Nanobody variants against 8-oxo-dGTP diphosphatase

Target, 8-oxo-dGTP diphosphatase from a Porticoccaceae bacterium: MNVVIGIISRCNDIKIDEVLISKRPKGSLQGDLWEFPGGKIETEEAEFDALRRELKEELDINVSVAEKVLQFSHKYPEELIVFSVWYVRDFNGNATGKEGQKIAWVSCEKLKEYSFPVANTSILRWISQNI

Starting nanobody binder, numbered sequentially along the chain: EVQLVESGGGLVQAGGFLRLSCELRGSTLDNVTVAWFRQAPGKEREFVAGMGYFTLYAEFVKGRFTISRDNAKSTVYLQMSSLKPEDTAIYFCARIDDPGIIPLNGPYDYWGRGTQVTVSS

A model of the two together, with the target as the first chain:
Amino acid sequence: MNVVIGIISRCNDIKIDEVLISKRPKGSLQGDLWEFPGGKIETEEAEFDALRRELKEELDINVSVAEKVLQFSHKYPEELIVFSVWYVRDFNGNATGKEGQKIAWVSCEKLKEYSFPVANTSILRWISQNI
Amino acid sequence: EVQLVESGGGLVQAGGFLRLSCELRGSTLDNVTVAWFRQAPGKEREFVAGMGYFTLYAEFVKGRFTISRDNAKSTVYLQMSSLKPEDTAIYFCARIDDPGIIPLNGPYDYWGRGTQVTVSS
């Protein structure tokens, strides 16, 4: 299965970069883990189109500029998932949890205070070294 | 100590081909991703191709380049064909000690010193 992930950043009022994370209200992975927004790439859908669609559906934002920054895979008991990670450089709208998920804007330094699935380790490393 | 040594660069006419080699000295190809990057004068270094558990190519490659490996020689190759003047750059190989990830803009754990490729028109 192929999944797109968005790293969505903003610069807050004191010029500290923040990234958007979310937590599903029901059916979340063990321990109320946080995650990065994204979703499954549909058949014959380009990765950027999937990113725009998923972020519009989940957060009500319109992505205008993004770049792919890493790709990785993770073996789950039921299947292998390939993650394509995109850094969102420009978007319009105010992010809200349109699907009832909790969202948070978190400084890169404070991300370590949140619990993420093990699969997200490479994303967190990328953020710490690039943002 | 781990060293990455690129070779196979040189001068070639447009439409030609080259094979670059990246030898991993002091280690094997087990449990690593190896990638090729390039940097043209006045430009930022950009991802070309990477190989770990899976293979990824930059969009501009469009099937012209093929990454491959020889485990016995601890060497990764970049076979380049249909070369264009805009492919002129220093080509670097890089290694990250995780075969399940391919970073497109770094960071990597180890870098080679690069090999020059010049494509004349």

All structures and effects on binding described here are computed predictions, not measurements.

Variant 1. According to the prediction, G100P makes the binder worse at holding the target. Gly100, in the binder's CDR3, forms a backbone-to-backbone hydrogen bond with target Ser73, while the proline variant cannot be placed on the target with confidence. Proline lacks an amide hydrogen and restricts the backbone, either of which could disturb that pairing. The starting design remains the running best.

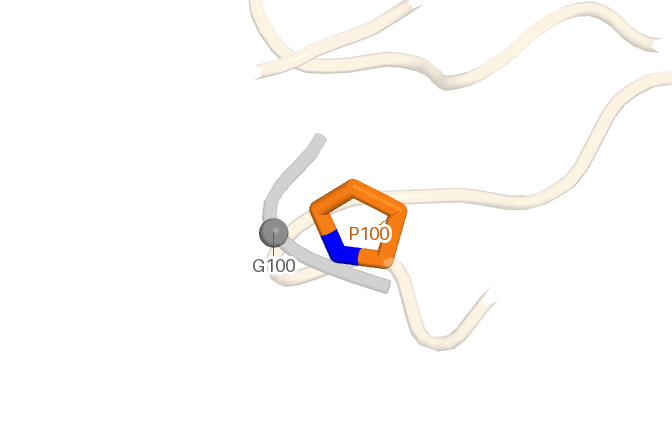
G100P laid onto the earlier design's pose, with no target residue near enough to draw; close-ups show the old side chain in gray, the new one in orange and target residues in blue. Dashes in these pictures mark polar contacts in a single prediction; only those that persist from model to model count as bonds in the text.

Variant 2. Were the binder to take on L56Q, the expected result would be a loss of binding. Leu56 in CDR2 rests against target Gln71, but with glutamine there, no reliable binding mode emerges. The position seems to suit a nonpolar side chain, even though its partner is polar. Leu56 stays.

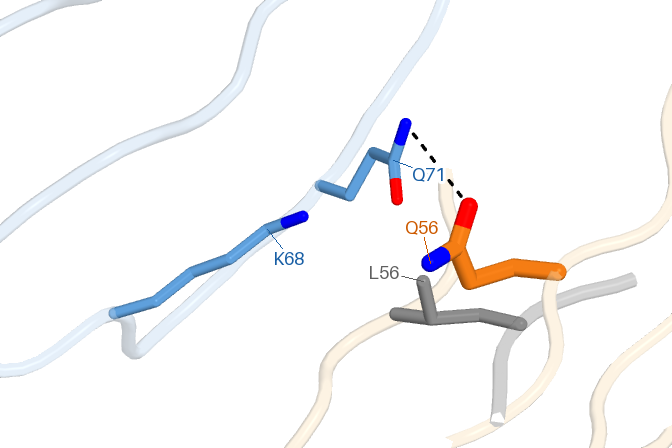
L56Q, with target Lys68 and Gln71.

Variant 3. L104F, when placed in the running best, unfavorably shifts predicted binding. Leu104 in CDR3 lies against target Lys68, Val69 and Leu70, and its backbone hydrogen-bonds to that of Val69. With phenylalanine, the arrangement of the complex is uncertain. The ring is also hydrophobic, so its size or flat shape is the likelier problem. Leucine is retained.

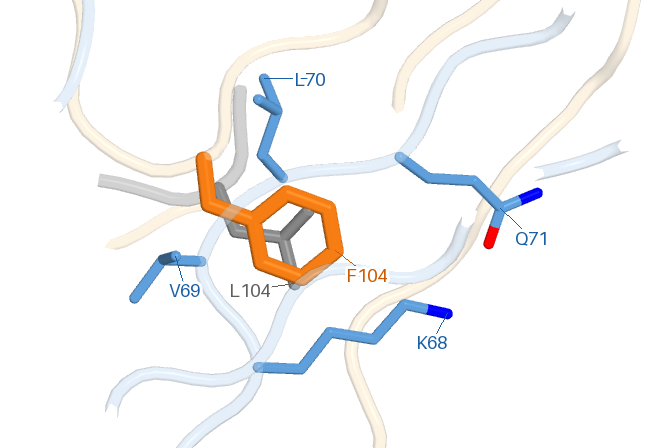
L104F, with target Lys68, Val69, Leu70 and Gln71.

Variant 4. The prediction is that F54Y weakens the binder's hold. Phe54 in CDR2 packs against target Gln71 and Phe72, whereas the tyrosine variant has no dependable pose. The only addition is a hydroxyl, which may lack room or a hydrogen-bond partner here. The substitution is dropped.

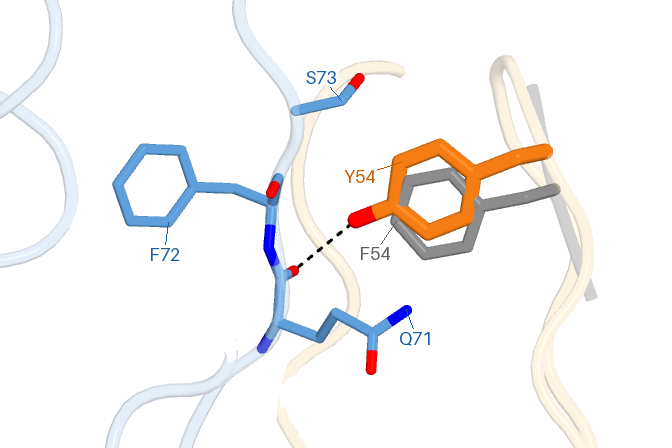
F54Y, with target Gln71, Phe72 and Ser73.

Variant 5. With I102Y, the binder would be expected to lose some binding. Ile102 in CDR3 pairs its backbone with that of target Gln71, and the variant cannot be docked with confidence. Tyrosine can make the same backbone bond, so the contacts do not explain the loss. Ile102 stays.

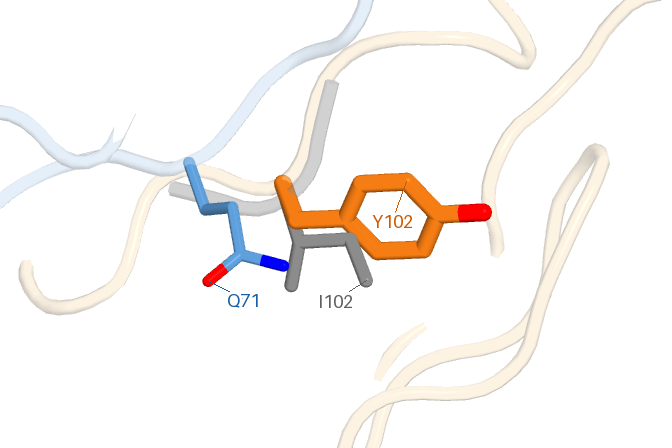
I102Y, with target Gln71.

Variant 6. Placing L104G in the running best lowers modelled binding. Glycine removes the side chain that covers target Lys68, Val69 and Leu70, and the variant's position on the target is unresolved. It may also loosen the backbone that bonds to Val69. With both a larger and a smaller residue faring worse, leucine looks well matched to the site and is kept.

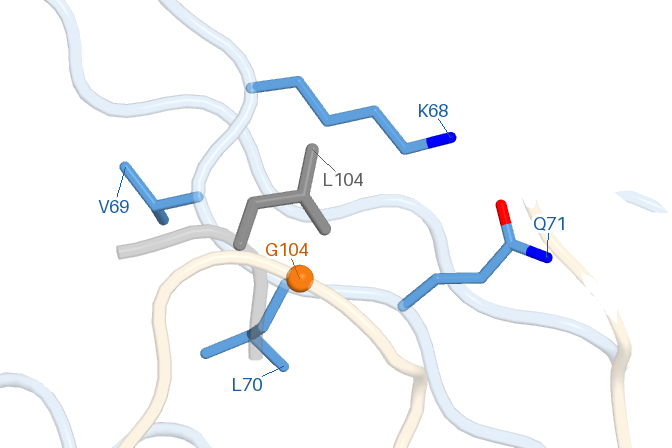
L104G laid onto the earlier design's pose, with target Lys68, Val69, Leu70 and Gln71.

Variant 7. According to the prediction, P103Q/P107E makes the binder better at holding the target. In CDR3, Pro103 only grazes target Val69 and Leu70, while Gln103 packs against Leu70. Position 107 moves the other way: proline rests on target Gln129, and glutamate scarcely reaches it. Binder Asn105 still hydrogen-bonds to target Trp126, but now through its backbone. Removing two prolines may let the loop settle, though neither substitution can be credited alone. Both enter the running best.

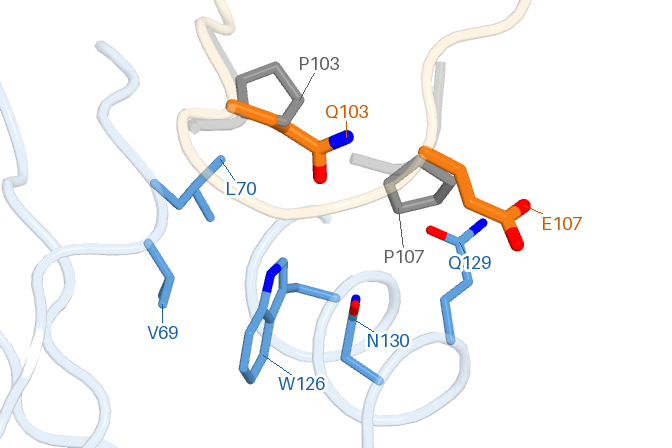
P103Q/P107E, with target Val69, Leu70, Trp126, Gln129 and Asn130.

Variant 8. Were this new running best to take on G100P, the predicted result would be a large loss of binding. Again the backbone bond from binder Gly100 to target Ser73 gives way to a complex that cannot be reliably modelled. The same direction in two backgrounds suggests that proline itself is ill suited here. Glycine stays.

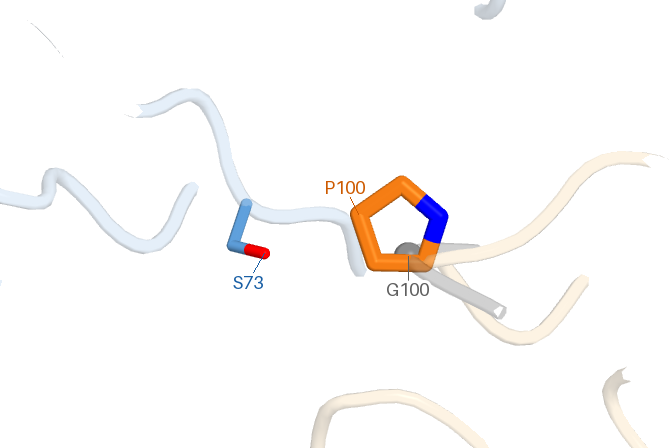
G100P laid onto the earlier design's pose, with target Ser73.

Variant 9. Q103Y, when placed in the running best, favorably shifts predicted binding. Binder Gln103 packs only against target Leu70. Tyrosine keeps that contact, reaches target Arg125 and Trp126, and hydrogen-bonds to the backbone of target Ser122. Nearby, the backbone of binder Glu107 gains a hydrogen bond to Arg125, and binder Asp109 forms a salt bridge with the same arginine. The ring appears to span the space between the target's strand and helix, with its polar tip anchored. Tyr103 is carried forward.

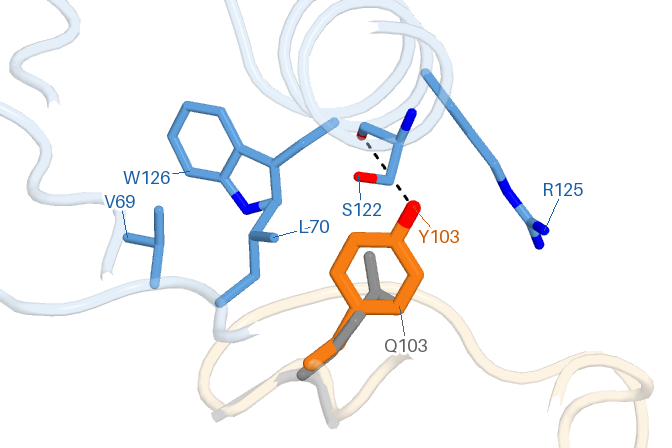
Q103Y, with target Val69, Leu70, Ser122, Arg125 and Trp126.

Variant 10. G100W is predicted to make the binder much worse at holding the target. Tryptophan preserves the backbone bond to target Ser73 and adds packing against target Ser73 and Leu80, while binder Phe54 also reaches Ser73. These added contacts do not account for the drop. The bulky ring may strain the loop in this background, and the running best keeps glycine.

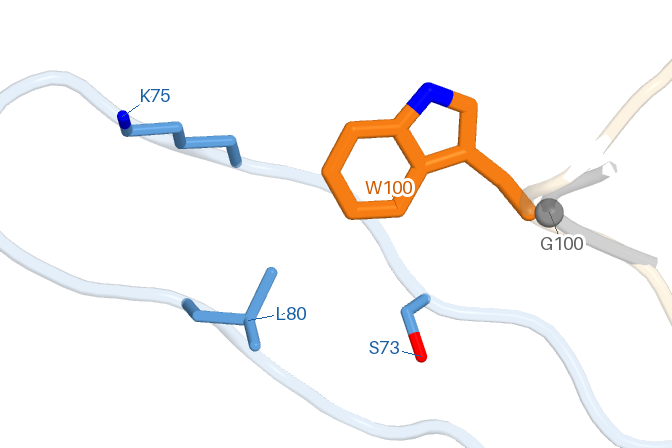
G100W, with target Ser73, Lys75 and Leu80.

Variant 11. Were the binder to take on I101V, the expected result would be an improvement in binding. In the running best, Ile101 of CDR3 packs only against target Ser122. Valine keeps that contact and regains target Leu70 and Phe72, which isoleucine touches in the starting design. Binder Phe54 picks up target Ser73, and binder Glu107 now packs against and hydrogen-bonds to target Trp126. Being one carbon smaller, valine probably lets the loop seat more closely alongside binder Tyr103. Val101 joins the running best.

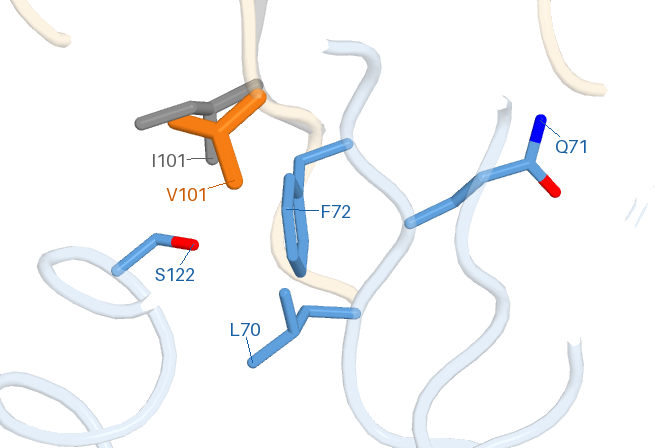
I101V, with target Leu70, Gln71, Phe72 and Ser122.

Variant 12. Y103P, introduced into the running best, sharply reduces predicted binding. Binder Tyr103 packs against target Leu70, Ser122, Arg125 and Trp126 and bonds to the Ser122 backbone, whereas the restored proline just brushes target Val69 and Leu70. Binder Val101 also loses Leu70, and binder Glu107 loses its hydrogen bonds to Arg125 and Trp126. Tyrosine thus seems to support its neighbours' contacts as well as its own, and it stays.

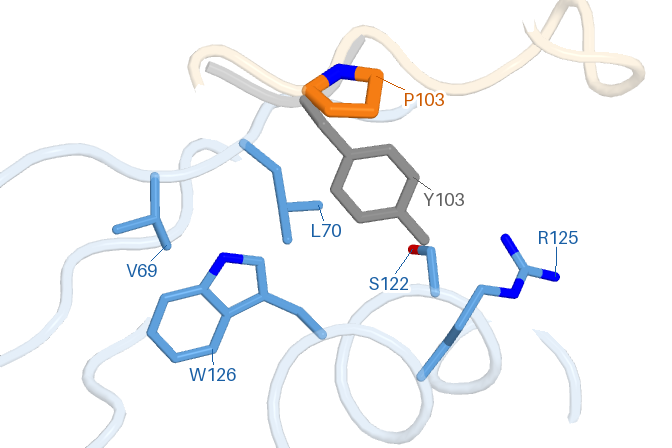
Y103P, with target Val69, Leu70, Ser122, Arg125 and Trp126.

Variant 13. According to the prediction, G100W now leaves the binder about as good at holding the target as before. The backbone bond to target Ser73 persists, and the ring packs against Ser73, this time without target Leu80. The only sequence difference from variant 10 is valine at binder position 101, so the smaller neighbour may leave room for tryptophan. With no clear gain, Gly100 remains.

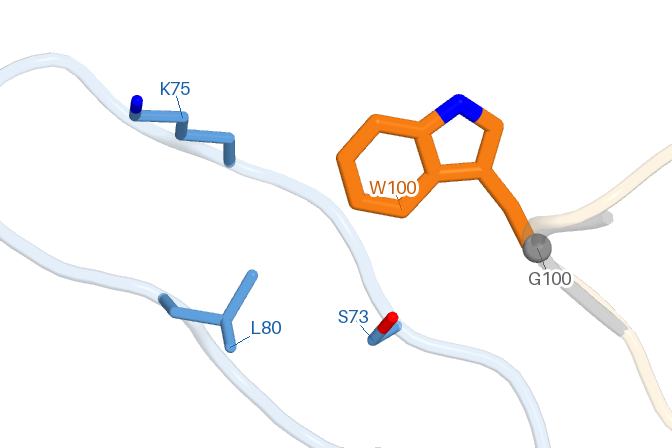
G100W, with target Ser73, Lys75 and Leu80.

Variant 14. With Y103R, the binder would suffer a large predicted loss of binding. Tyrosine's fit among target Leu70, Ser122, Arg125 and Trp126 is replaced by an uncertain pose. Arginine is long enough to reach these residues, but it lacks an aromatic ring and would bring a positive charge near target Arg125, a plausible source of repulsion. Tyr103 is retained.

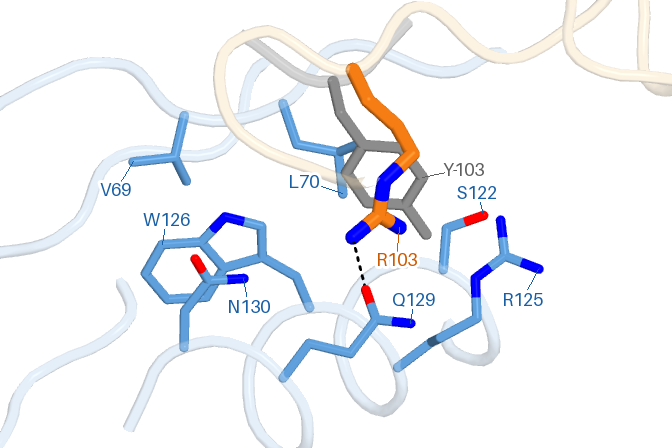
Y103R, with target Val69, Leu70, Ser122, Arg125, Trp126, Gln129 and Asn130.

Variant 15. D109Y, when placed in the running best, unfavorably shifts modelled binding. Asp109 in CDR3 forms a salt bridge with target Arg125, while tyrosine finds no lasting contact. Binder Asn105 gains a hydrogen bond to target Asn130, but binder Val101 slips off target Leu70 and Ser122, and binder Glu107 loses its bond to target Trp126. The charge pair likely helps hold the whole loop in place. Aspartate stays.

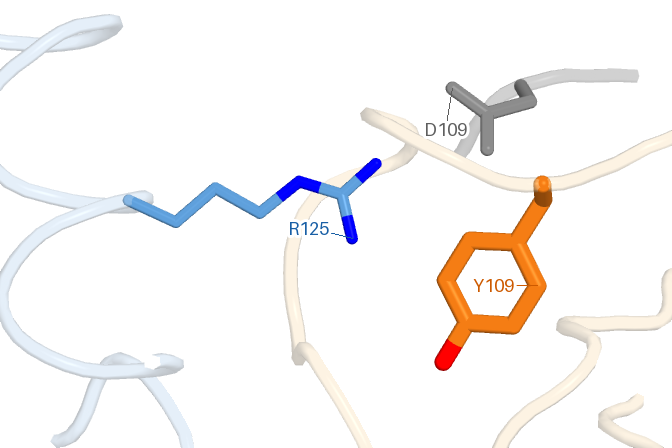
D109Y, with target Arg125.

Variant 16. The prediction is that V101I/I102P greatly weakens the binder's hold. Binder Val101 packs against target Leu70, Phe72 and Ser122, and binder Ile102 pairs with the backbone of target Gln71. The double variant yields no trustworthy placement. Restoring isoleucine at 101 undoes an earlier gain, and proline at 102 could break the backbone pairing, but its share of the loss is not isolated. Neither is adopted.

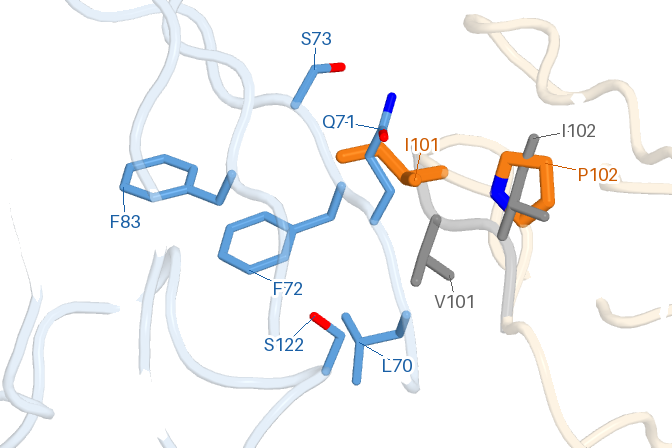
V101I/I102P laid onto the earlier design's pose, with target Leu70, Gln71, Phe72, Ser73, Phe83 and Ser122.

Variant 17. Were the binder to take on L104P, the expected result would be a steep loss of binding. In place of leucine's packing on target Lys68, Val69 and Leu70, the prediction offers no settled complex. Proline probably compromises both that packing and the backbone bond to Val69. Leu104 is kept.

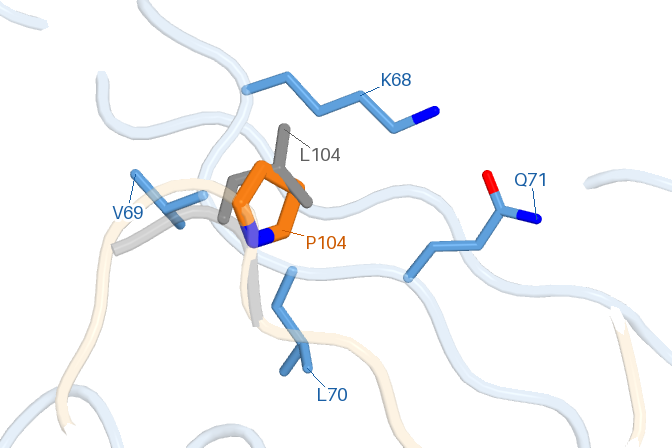
L104P, with target Lys68, Val69, Leu70 and Gln71.

Variant 18. L56R, placed in the running best, shifts predicted binding strongly for the worse. Binder Leu56 packs against target Gln71, whereas arginine lies against target Lys68, bringing two positive charges together. Binder Asn105 gains a hydrogen bond to target Trp126, which does not compensate. Repulsion probably adds to the cost of losing a nonpolar side chain, already suggested by L56Q. Leucine stays.

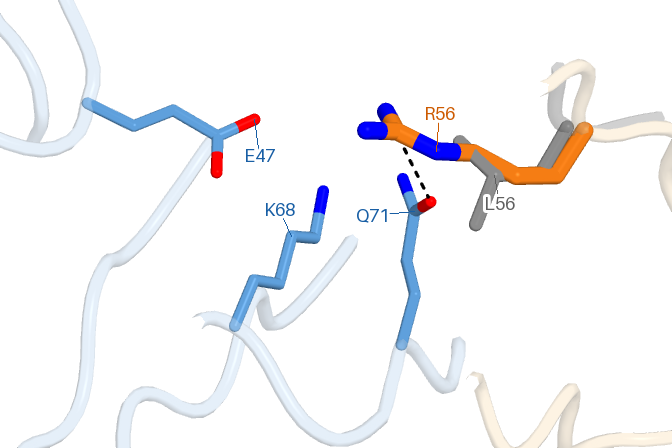
L56R, with target Glu47, Lys68 and Gln71.

The best design overall is variant 11, which differs from the start by I101V/P103Y/P107E. Its predicted binding is far better than the starting design's, and its interface is modelled with confidence.

Final sequence: EVQLVESGGGLVQAGGFLRLSCELRGSTLDNVTVAWFRQAPGKEREFVAGMGYFTLYAEFVKGRFTISRDNAKSTVYLQMSSLKPEDTAIYFCARIDDPGVIYLNGEYDYWGRGTQVTVSS

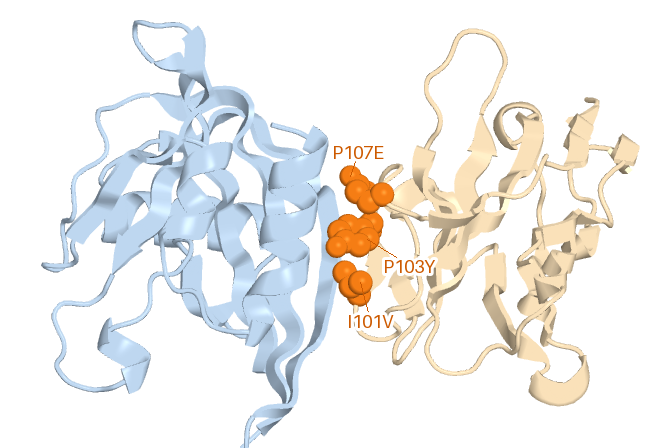
The whole final complex, with the target in pale blue, the binder in pale orange and the side chains that differ from the start as orange spheres.

The predictions favor a binder whose CDR3 runs along the target's strand, with backbone hydrogen bonds from binder positions 100, 102 and 104 to target Ser73, Gln71 and Val69. Every variant with proline at one of these positions fares worse. Glycine suffices at 100, where tryptophan is at best neutral. Isoleucine is preferred to tyrosine at 102, and leucine to phenylalanine, glycine or proline at 104. Between them, a small hydrophobic valine at 101 suits target Leu70, Phe72 and Ser122.

On the target's helical side, the predictions favor tyrosine at binder position 103, reaching from Leu70 to Ser122, Arg125 and Trp126, and an acidic residue at 109 to pair with Arg125. Binder Ile96 also packs against that arginine. Binder Glu107 contacts target Arg125, Trp126, Gln129 and Asn130, though its benefit is never tested alone. In CDR2, nonpolar Phe54 and Leu56 are favored over the more polar replacements tried, covering the target from Gln71 to Ser73. Positive charge is best avoided at binder positions 56 and 103, near target Lys68 and Arg125 respectively.